Reading the interface of a minibinder for ribosomal protein bS16c

Our starting design is a helical minibinder of 92 residues, set against the small ribosomal subunit protein bS16c from Oryza nivara.

Target: MLKLRLKRCGRKQRAVYRIVAIDVRSRREGRDLRKVGFYDPIKNQTCLNVPAILYFLEKGAQPTRTVSDILRKAEFFKEKERTLS

Starting design: GELSPQEIANQLLKAAFEYFMKYPSEEGKKQAEKIKKLFEYYMKKYDISPEKIEKALNIAASMKDPEDAFLTFIILAARLARAIEKKQEEKQ

A model of the two together, with the target as the first chain:
């Protein structure tokens, strides 16, 4: 199962936030497959990798079961085939 | 002189992150409303059907897990940016 996660990284007073795609079925450690966005509040830098996020969603990555269920209820994926769980 | 679809996605990501940083608080609730207004502005500007995104935004703003809400907001932001890009391509 692929997941999108928000991770806090960096030093105690200089945290940077990353959005990552993770394969949680990996028994090793749920290792990050790819960074798909970040936010550095100190440098005021923000980047969302739109093609990467959409690519992982197309490949069946789900942010969490809760988020996927809610997006489905809102008919967000109505025009496309449902993502198999 | 307008933001590109990528710059719109970045703006929405920053707004979503500010929501995450303020959760739970009254300022967080106000930030969620700002996010909804930003999405509405861009959907209206680029003639994108609002119903699916608005429903998902309302659900995200009521979520009790701020990471779930944040992830919902950024997925919607990515979808909106792609939809805007497609509208611009059709116009050309």
């Amino acid at each position: 199962m692929l997941k999108l996660r928000l991770k806090r990284c960096g030093r105690k007073q200089r945290a940077v936030y990353r959005i990552v795609a993770i394969d949680v079925r990996s028994r090793r450690e749920g290792r990050d497959l790819r960074k798909v966005g970040f936010y550095d509040p100190i440098k005021n830098q923000t980047c969302l990798n739109v093609p990467a996020i959409l690519y992982f969603l197309e490949k069946g990555a789900q942010p969490t079961r809760t988020v996927s269920d809610i997006l489905r209820k809102a008919e967000f994926f109505k025009e496309k085939e449902r993502t198999l769980s | 002189g307008e933001l590109s679809p990528q710059e719109i996605a970045n703006q929405l990501l920053k707004a979503a992150f500010e929501y995450f940083m303020k959760y739970p608080s009254e300022e967080g609730k106000k930030q969620a409303e700002k996010i909804k207004k930003l999405f509405e502005y861009y959907m209206k500007k680029y003639d994108i059907s609002p119903e699916k995104i608005e429903k998902a935004l309302n659900i995200a703003a009521s979520m009790k897990d701020p990471e779930d809400a944040f992830l919902t907001f950024i997925i919607l932001a990515a979808r909106l940016a792609r939809a805007i890009e497609k509208k611009q391509e059709e116009k050309q």

The binder's helix 1 lies across the target's strands, near Tyr17, Tyr39 and Leu48. Helix 3 meets the target around Ile70 and Phe76, while helix 4 runs from the target's Leu6 and Thr64 to its Val50 and Leu54. Every structure and binding change here is a computational prediction, not an observation. Each trial mutates the best design so far, called the parent.

How do K52A and A78L change binding? Prediction: they erode it sharply, and no reliable pose emerges. In helix 3, Lys52 had rested on the target's Glu75 and Phe76; in helix 4, Ala78 sat against the target's Val50 and Leu54. Leucine may crowd that spot, though losing the lysine could also matter.

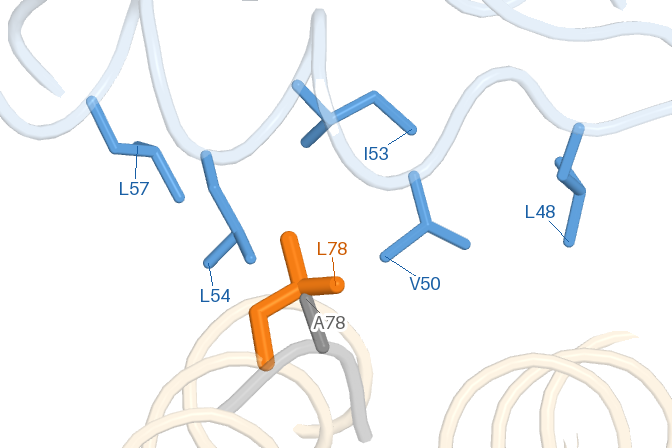
A78L near the target's Val50, Ile53 and Leu54, with the old side chain gray, the new one orange and target residues blue. Dashes in these pictures mark polar contacts in a single prediction; the text counts only contacts that most of the models share.

Is the target bound less tightly after F17M and K55F? Prediction: no, more tightly. Flexible Met17 in helix 1 keeps the contacts with the target's Tyr17 and Tyr39 and adds Leu6. In helix 3, Phe55 settles against the target's Lys73, which the lysine only grazed. Either change could be responsible, and both pass into the new parent.

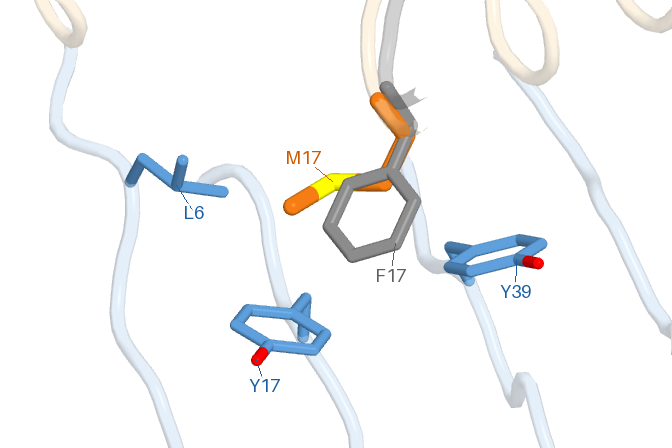
F17M with the target's Leu6, Tyr17 and Tyr39.

Should a variant with A56W, A78Y and R82V bind worse than the parent? Prediction: yes, far worse, with no dependable placement. Large rings replace alanines facing the target's Ala74 and Phe76 (position 56) and Val50 and Leu54 (position 78), while valine shortens a side chain that reached Leu54. Crowding is plausible, but no single mutation can be blamed.

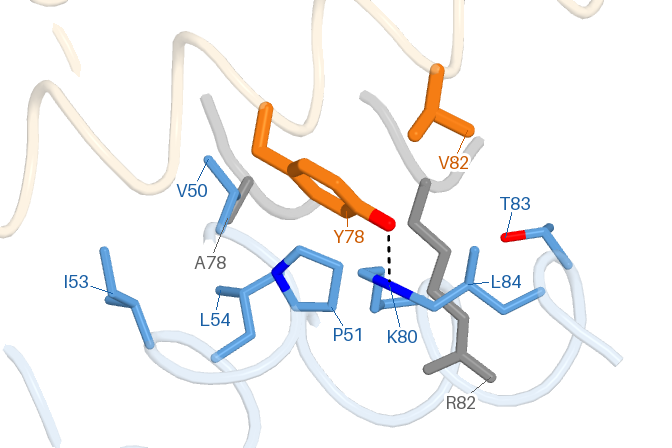
A78Y and R82V near the target's Val50, Ile53 and Leu54.

What does A56L do to binding? Prediction: it boosts it. Ala56 in helix 3 hardly reached the target, whereas leucine nestles against the target's Ile70, Leu71 and Ala74. Filling this hydrophobic space apparently outweighs the loss of a salt bridge from the binder's Lys52 to the target's Glu75. Leu56 joins the parent.

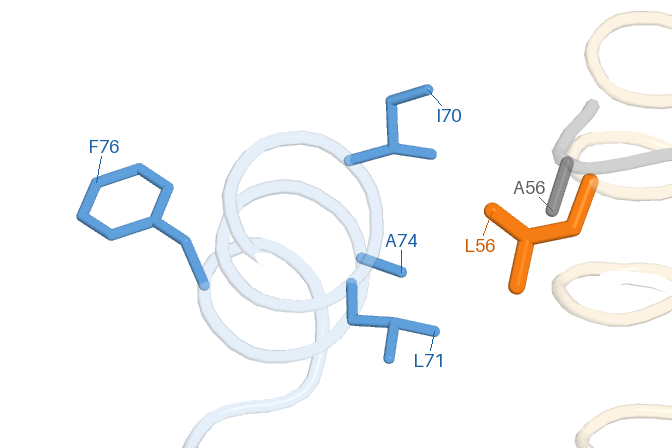
A56L with the target's Ile70, Leu71, Ala74 and Phe76.

Do P5G, K52R and D68E loosen the binder's hold? Prediction: yes, greatly. Position 5 has no lasting target contact either way. Arg52 gives up the lysine's contact with the target's Lys78 and only brushes Glu75. In helix 4, Asp68 hydrogen-bonded to the target's Thr64 and lay against Thr66 and Val67; glutamate moves the bond to Thr66 and leaves Val67.

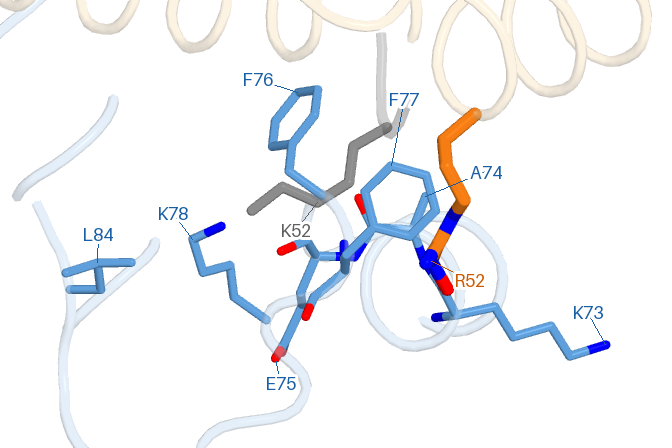
K52R near the target's Glu75, Phe76 and Lys78.

Would L13F, D68E and R79F together bind worse than the parent? Prediction: yes, worse. Phe13 in helix 1 extends onto the target's Gly37, Phe38 and Tyr39, and Phe79 in helix 4 gains a hydrophobic patch including Leu54 and Phe76. Glu68 hydrogen-bonds to the target's Thr64 and Thr66. These richer contacts do not explain the decline.

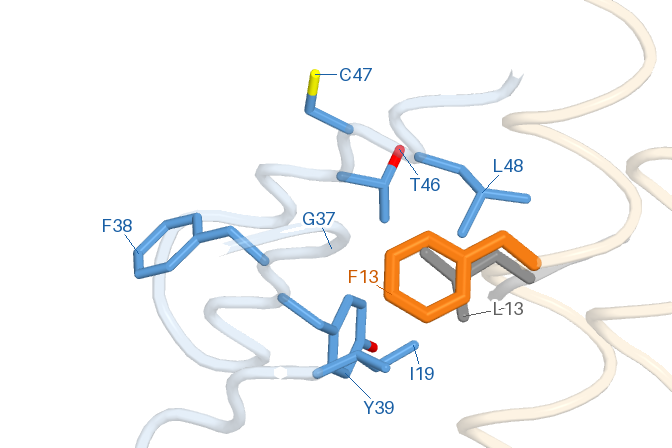
L13F with the target's Ile19, Phe38, Tyr39 and Leu48.

How does D68E alone affect binding? Prediction: it weakens it severely. Glutamate still touches the target's Thr64, but the hydrogen bond is gone, as are the contacts with Thr66 and Val67. The charge is unchanged, so one extra methylene seems to be too much for this site.

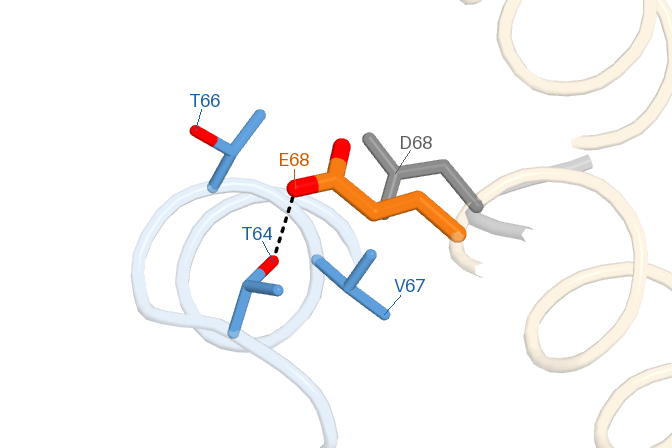
D68E with the target's Thr64, Thr66 and Val67.

Is binding less tight after I74F, I75K and R82H? Prediction: yes, much less, and the pose is uncertain. In helix 4, Ile74 had touched the target's Ile19 and Ile53, Ile75 its Leu4, Leu57, Pro63 and Leu71, and Arg82 its Leu54. Burying a lysine among such nonpolar residues is probably costly, although the other mutations may contribute.

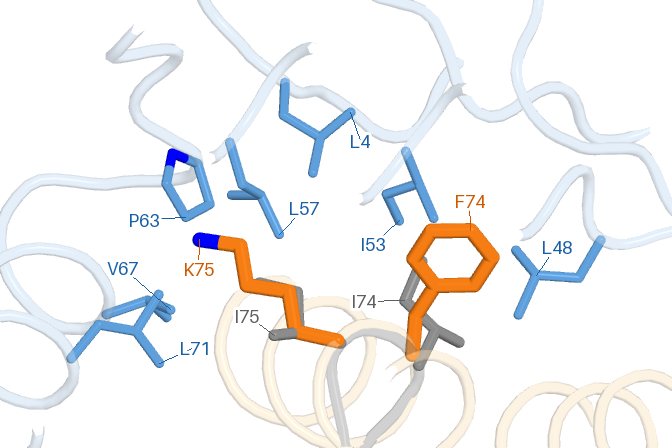
I75K and I74F, overlaid on the parent's pose, near the target's Ile53, Leu57, Pro63 and Leu71.

Should we expect worse binding from L13F, F20Y and I74V? Prediction: no, better. Phe13 retains the leucine's contacts and adds the target's Gly37, Phe38 and Tyr39. Tyr20 stays on the target's Leu6, and the smaller Val74 keeps Ile19 while trading Ile53 for Leu48. The set may fit the strands more snugly, and all three mutations carry forward.

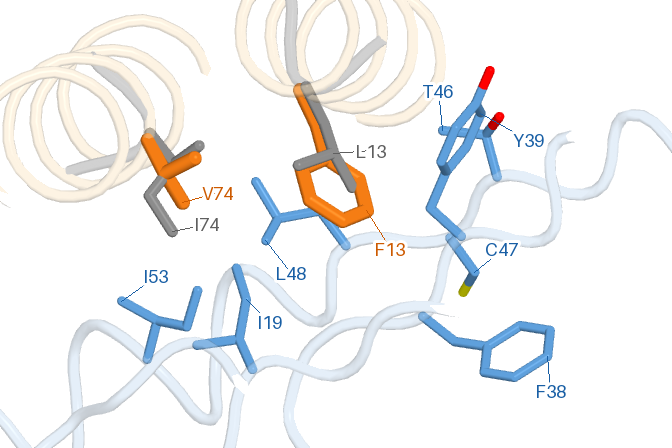
L13F and I74V with the target's Ile19, Tyr39, Leu48 and Ile53.

What happens to binding with K36R and D68E? Prediction: it falls steeply. Position 36, in helix 2, stays clear of the target. Glu68 hydrogen-bonds to the target's Thr64 and Thr66 but no longer lies snugly against Thr66 and Val67, suggesting that hydrogen bonds cannot substitute for aspartate's close fit.

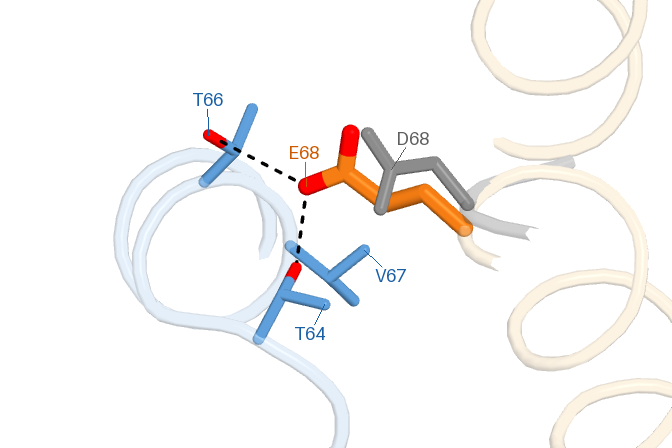
D68E beside the target's Thr64, Thr66 and Val67.

Is the target held less firmly after K52T and L56H? Prediction: yes, far less. Thr52 loses the lysine's hydrogen bond to the backbone of the target's Glu75. His56 bonds to the backbone of the target's Ile70 but lets go of Leu71 and Ala74. A polar ring is probably a poor replacement in this greasy spot, though the two effects cannot be separated.

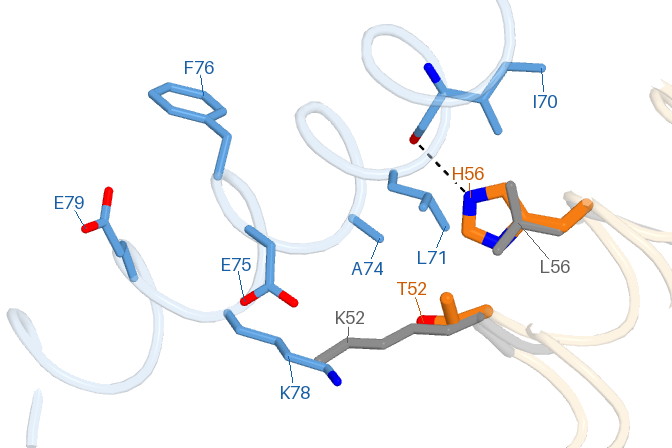
L56H and K52T near the target's Ile70, Leu71, Ala74 and Glu75.

Does a variant with M21L, K52R and D68E fall behind the parent? Prediction: yes, it binds worse. Leu21 in helix 1 keeps the target's Tyr17 but loses Pro41, Arg52 makes no stable contact, and Glu68 again leaves the target's Val67. The contacts do not show why this drop is milder than most involving D68E.

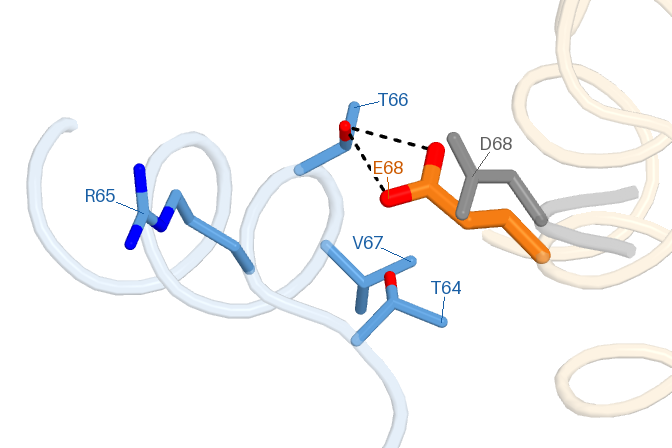
D68E near the target's Thr64, Arg65, Thr66 and Val67.

How do N10Y and A78I alter binding? Prediction: they erode it badly, leaving no trustworthy pose. Asn10 in helix 1 had touched the target's Thr46 and hydrogen-bonded to the backbone of Leu48, a bond tyrosine is unlikely to reproduce. Isoleucine again adds bulk where the binder's Ala78 meets the target's Val50 and Leu54.

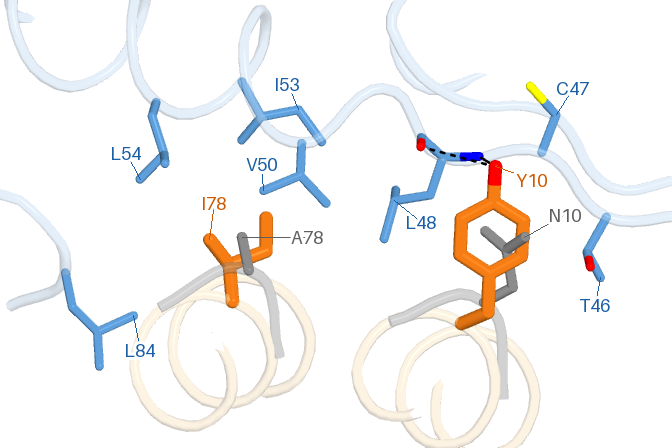
A78I and N10Y near the target's Thr46, Leu48, Val50 and Leu54.

Is binding less tight with D68E alone in the current parent? Prediction: yes, by a wide margin. This time the hydrogen bond to the target's Thr64 survives, yet the contacts with Thr66 and Val67 vanish. The binder's Met63 also leaves the target's Ile70, hinting that the longer side chain unsettles its neighbors.

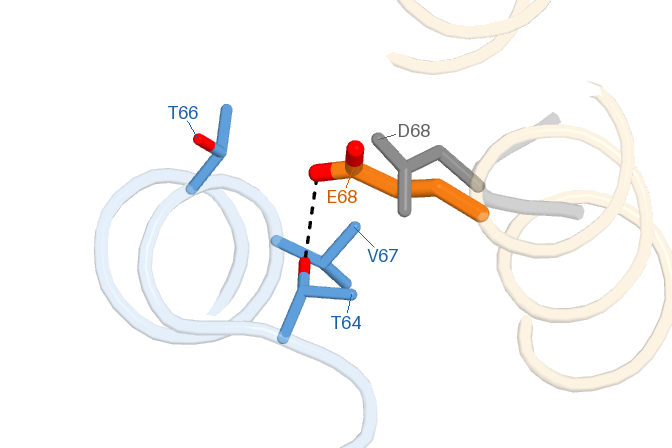
D68E and the target's Thr64, Thr66 and Val67.

Should F13L, Q31I and R79Y bind worse than the parent? Prediction: no, about the same, so the parent stays. Leu13 gives up the target's Gly37, Phe38 and Tyr39, and position 31 in helix 2 remains off the interface. Tyr79 swaps arginine's salt bridge with the target's Glu79 for contacts with Leu54 and Phe77. The changes may offset one another, or each may matter little.

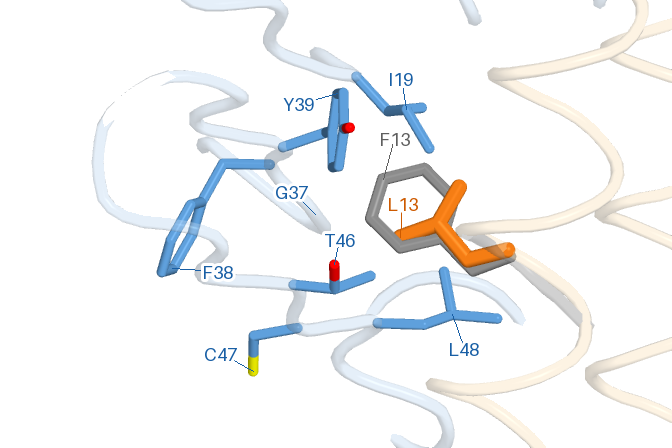
F13L with the target's Ile19, Phe38, Tyr39 and Leu48.

What is the effect of F13E, F55L and R82L? Prediction: a large loss of binding, with no clear pose. Phe13 had covered a mostly nonpolar surface including the target's Ile19, Phe38 and Leu48, where a carboxylate is likely unwelcome. Altering Phe55, which lay on the target's Ala74, and Arg82, on its Leu54, could add to the cost.

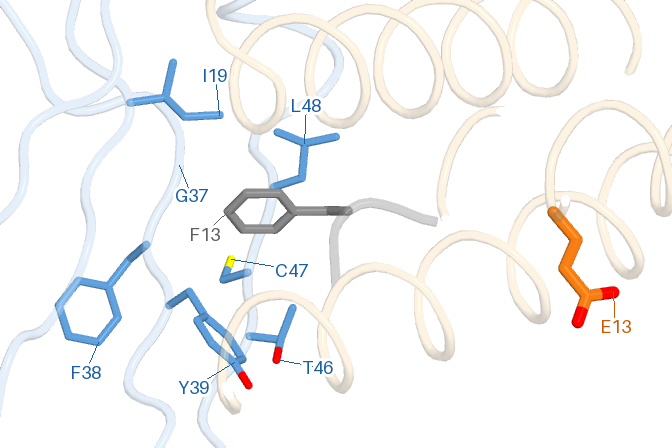
F13E, overlaid on the parent's pose, near the target's Ile19, Phe38, Tyr39 and Leu48.

Is the target bound less tightly after A9L, N10F and E67M? Prediction: yes, much less, and the binder cannot be placed with confidence. Ala9 in helix 1 only skimmed the target's Leu48 and Val50. The side chains of Asn10 and Glu67 hydrogen-bonded to the target's backbone at Leu48 and Leu6 respectively, which their nonpolar replacements cannot do.

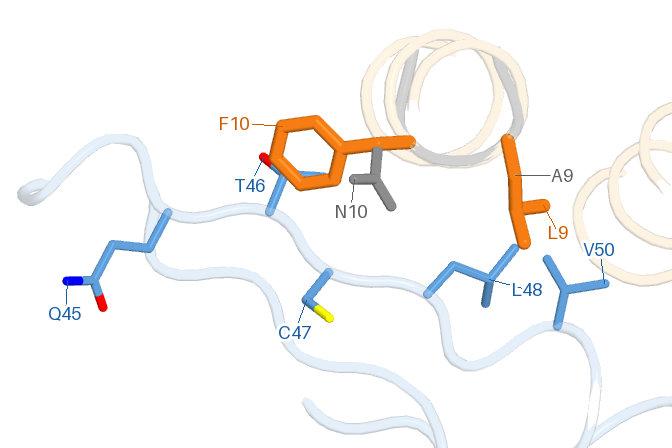
N10F and A9L, overlaid on the parent's pose, near the target's Thr46, Leu48 and Val50.

The best design overall carries L13F, F17M, F20Y, K55F, A56L and I74V. It is predicted to bind far better than the starting design, and its modelled interface is confident.

Final design: GELSPQEIANQLFKAAMEYYMKYPSEEGKKQAEKIKKLFEYYMKKYDISPEKIEFLLNIAASMKDPEDAFLTFVILAARLARAIEKKQEEKQ

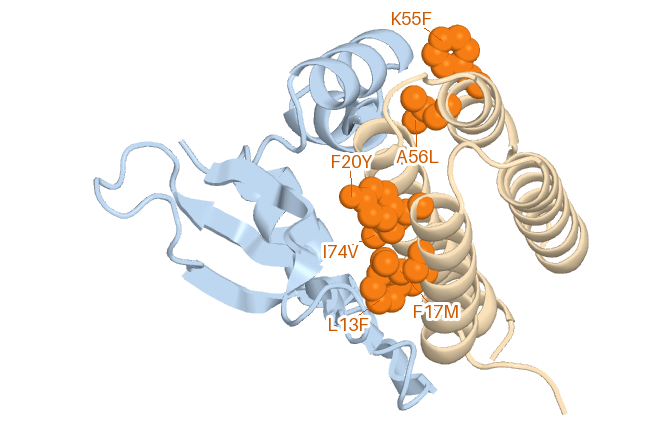
The final complex, with the target pale blue, the binder pale orange and side chains that differ from the start as orange spheres.

So what does this target want? The predictions favor a hydrophobic core fitted to size. Against the target's strands, that means phenylalanine or leucine at binder position 13, with Met17, Tyr20, Met21, Phe70 and Val74 nearby. Against its helices, it means Phe55, Ile75 and especially Leu56, the one improvement tested alone. Binder position 78 appears to need a small residue: every variant enlarging it lost a reliable pose, though each carried other mutations.

Around that core, the predictions favor polar side chains of the right reach: Gln6 and Asn10 for the backbone of the target's Leu48, Glu67 for that of Leu6, Lys52 beside Glu75, and Asp68 at Thr64. The clearest thing to avoid is glutamate at binder position 68. On evidence from combined mutations only, the predictions also discourage charges at binder positions 13 and 75, histidine or tryptophan at 56, and nonpolar replacements for the residues that bond to the target's backbone.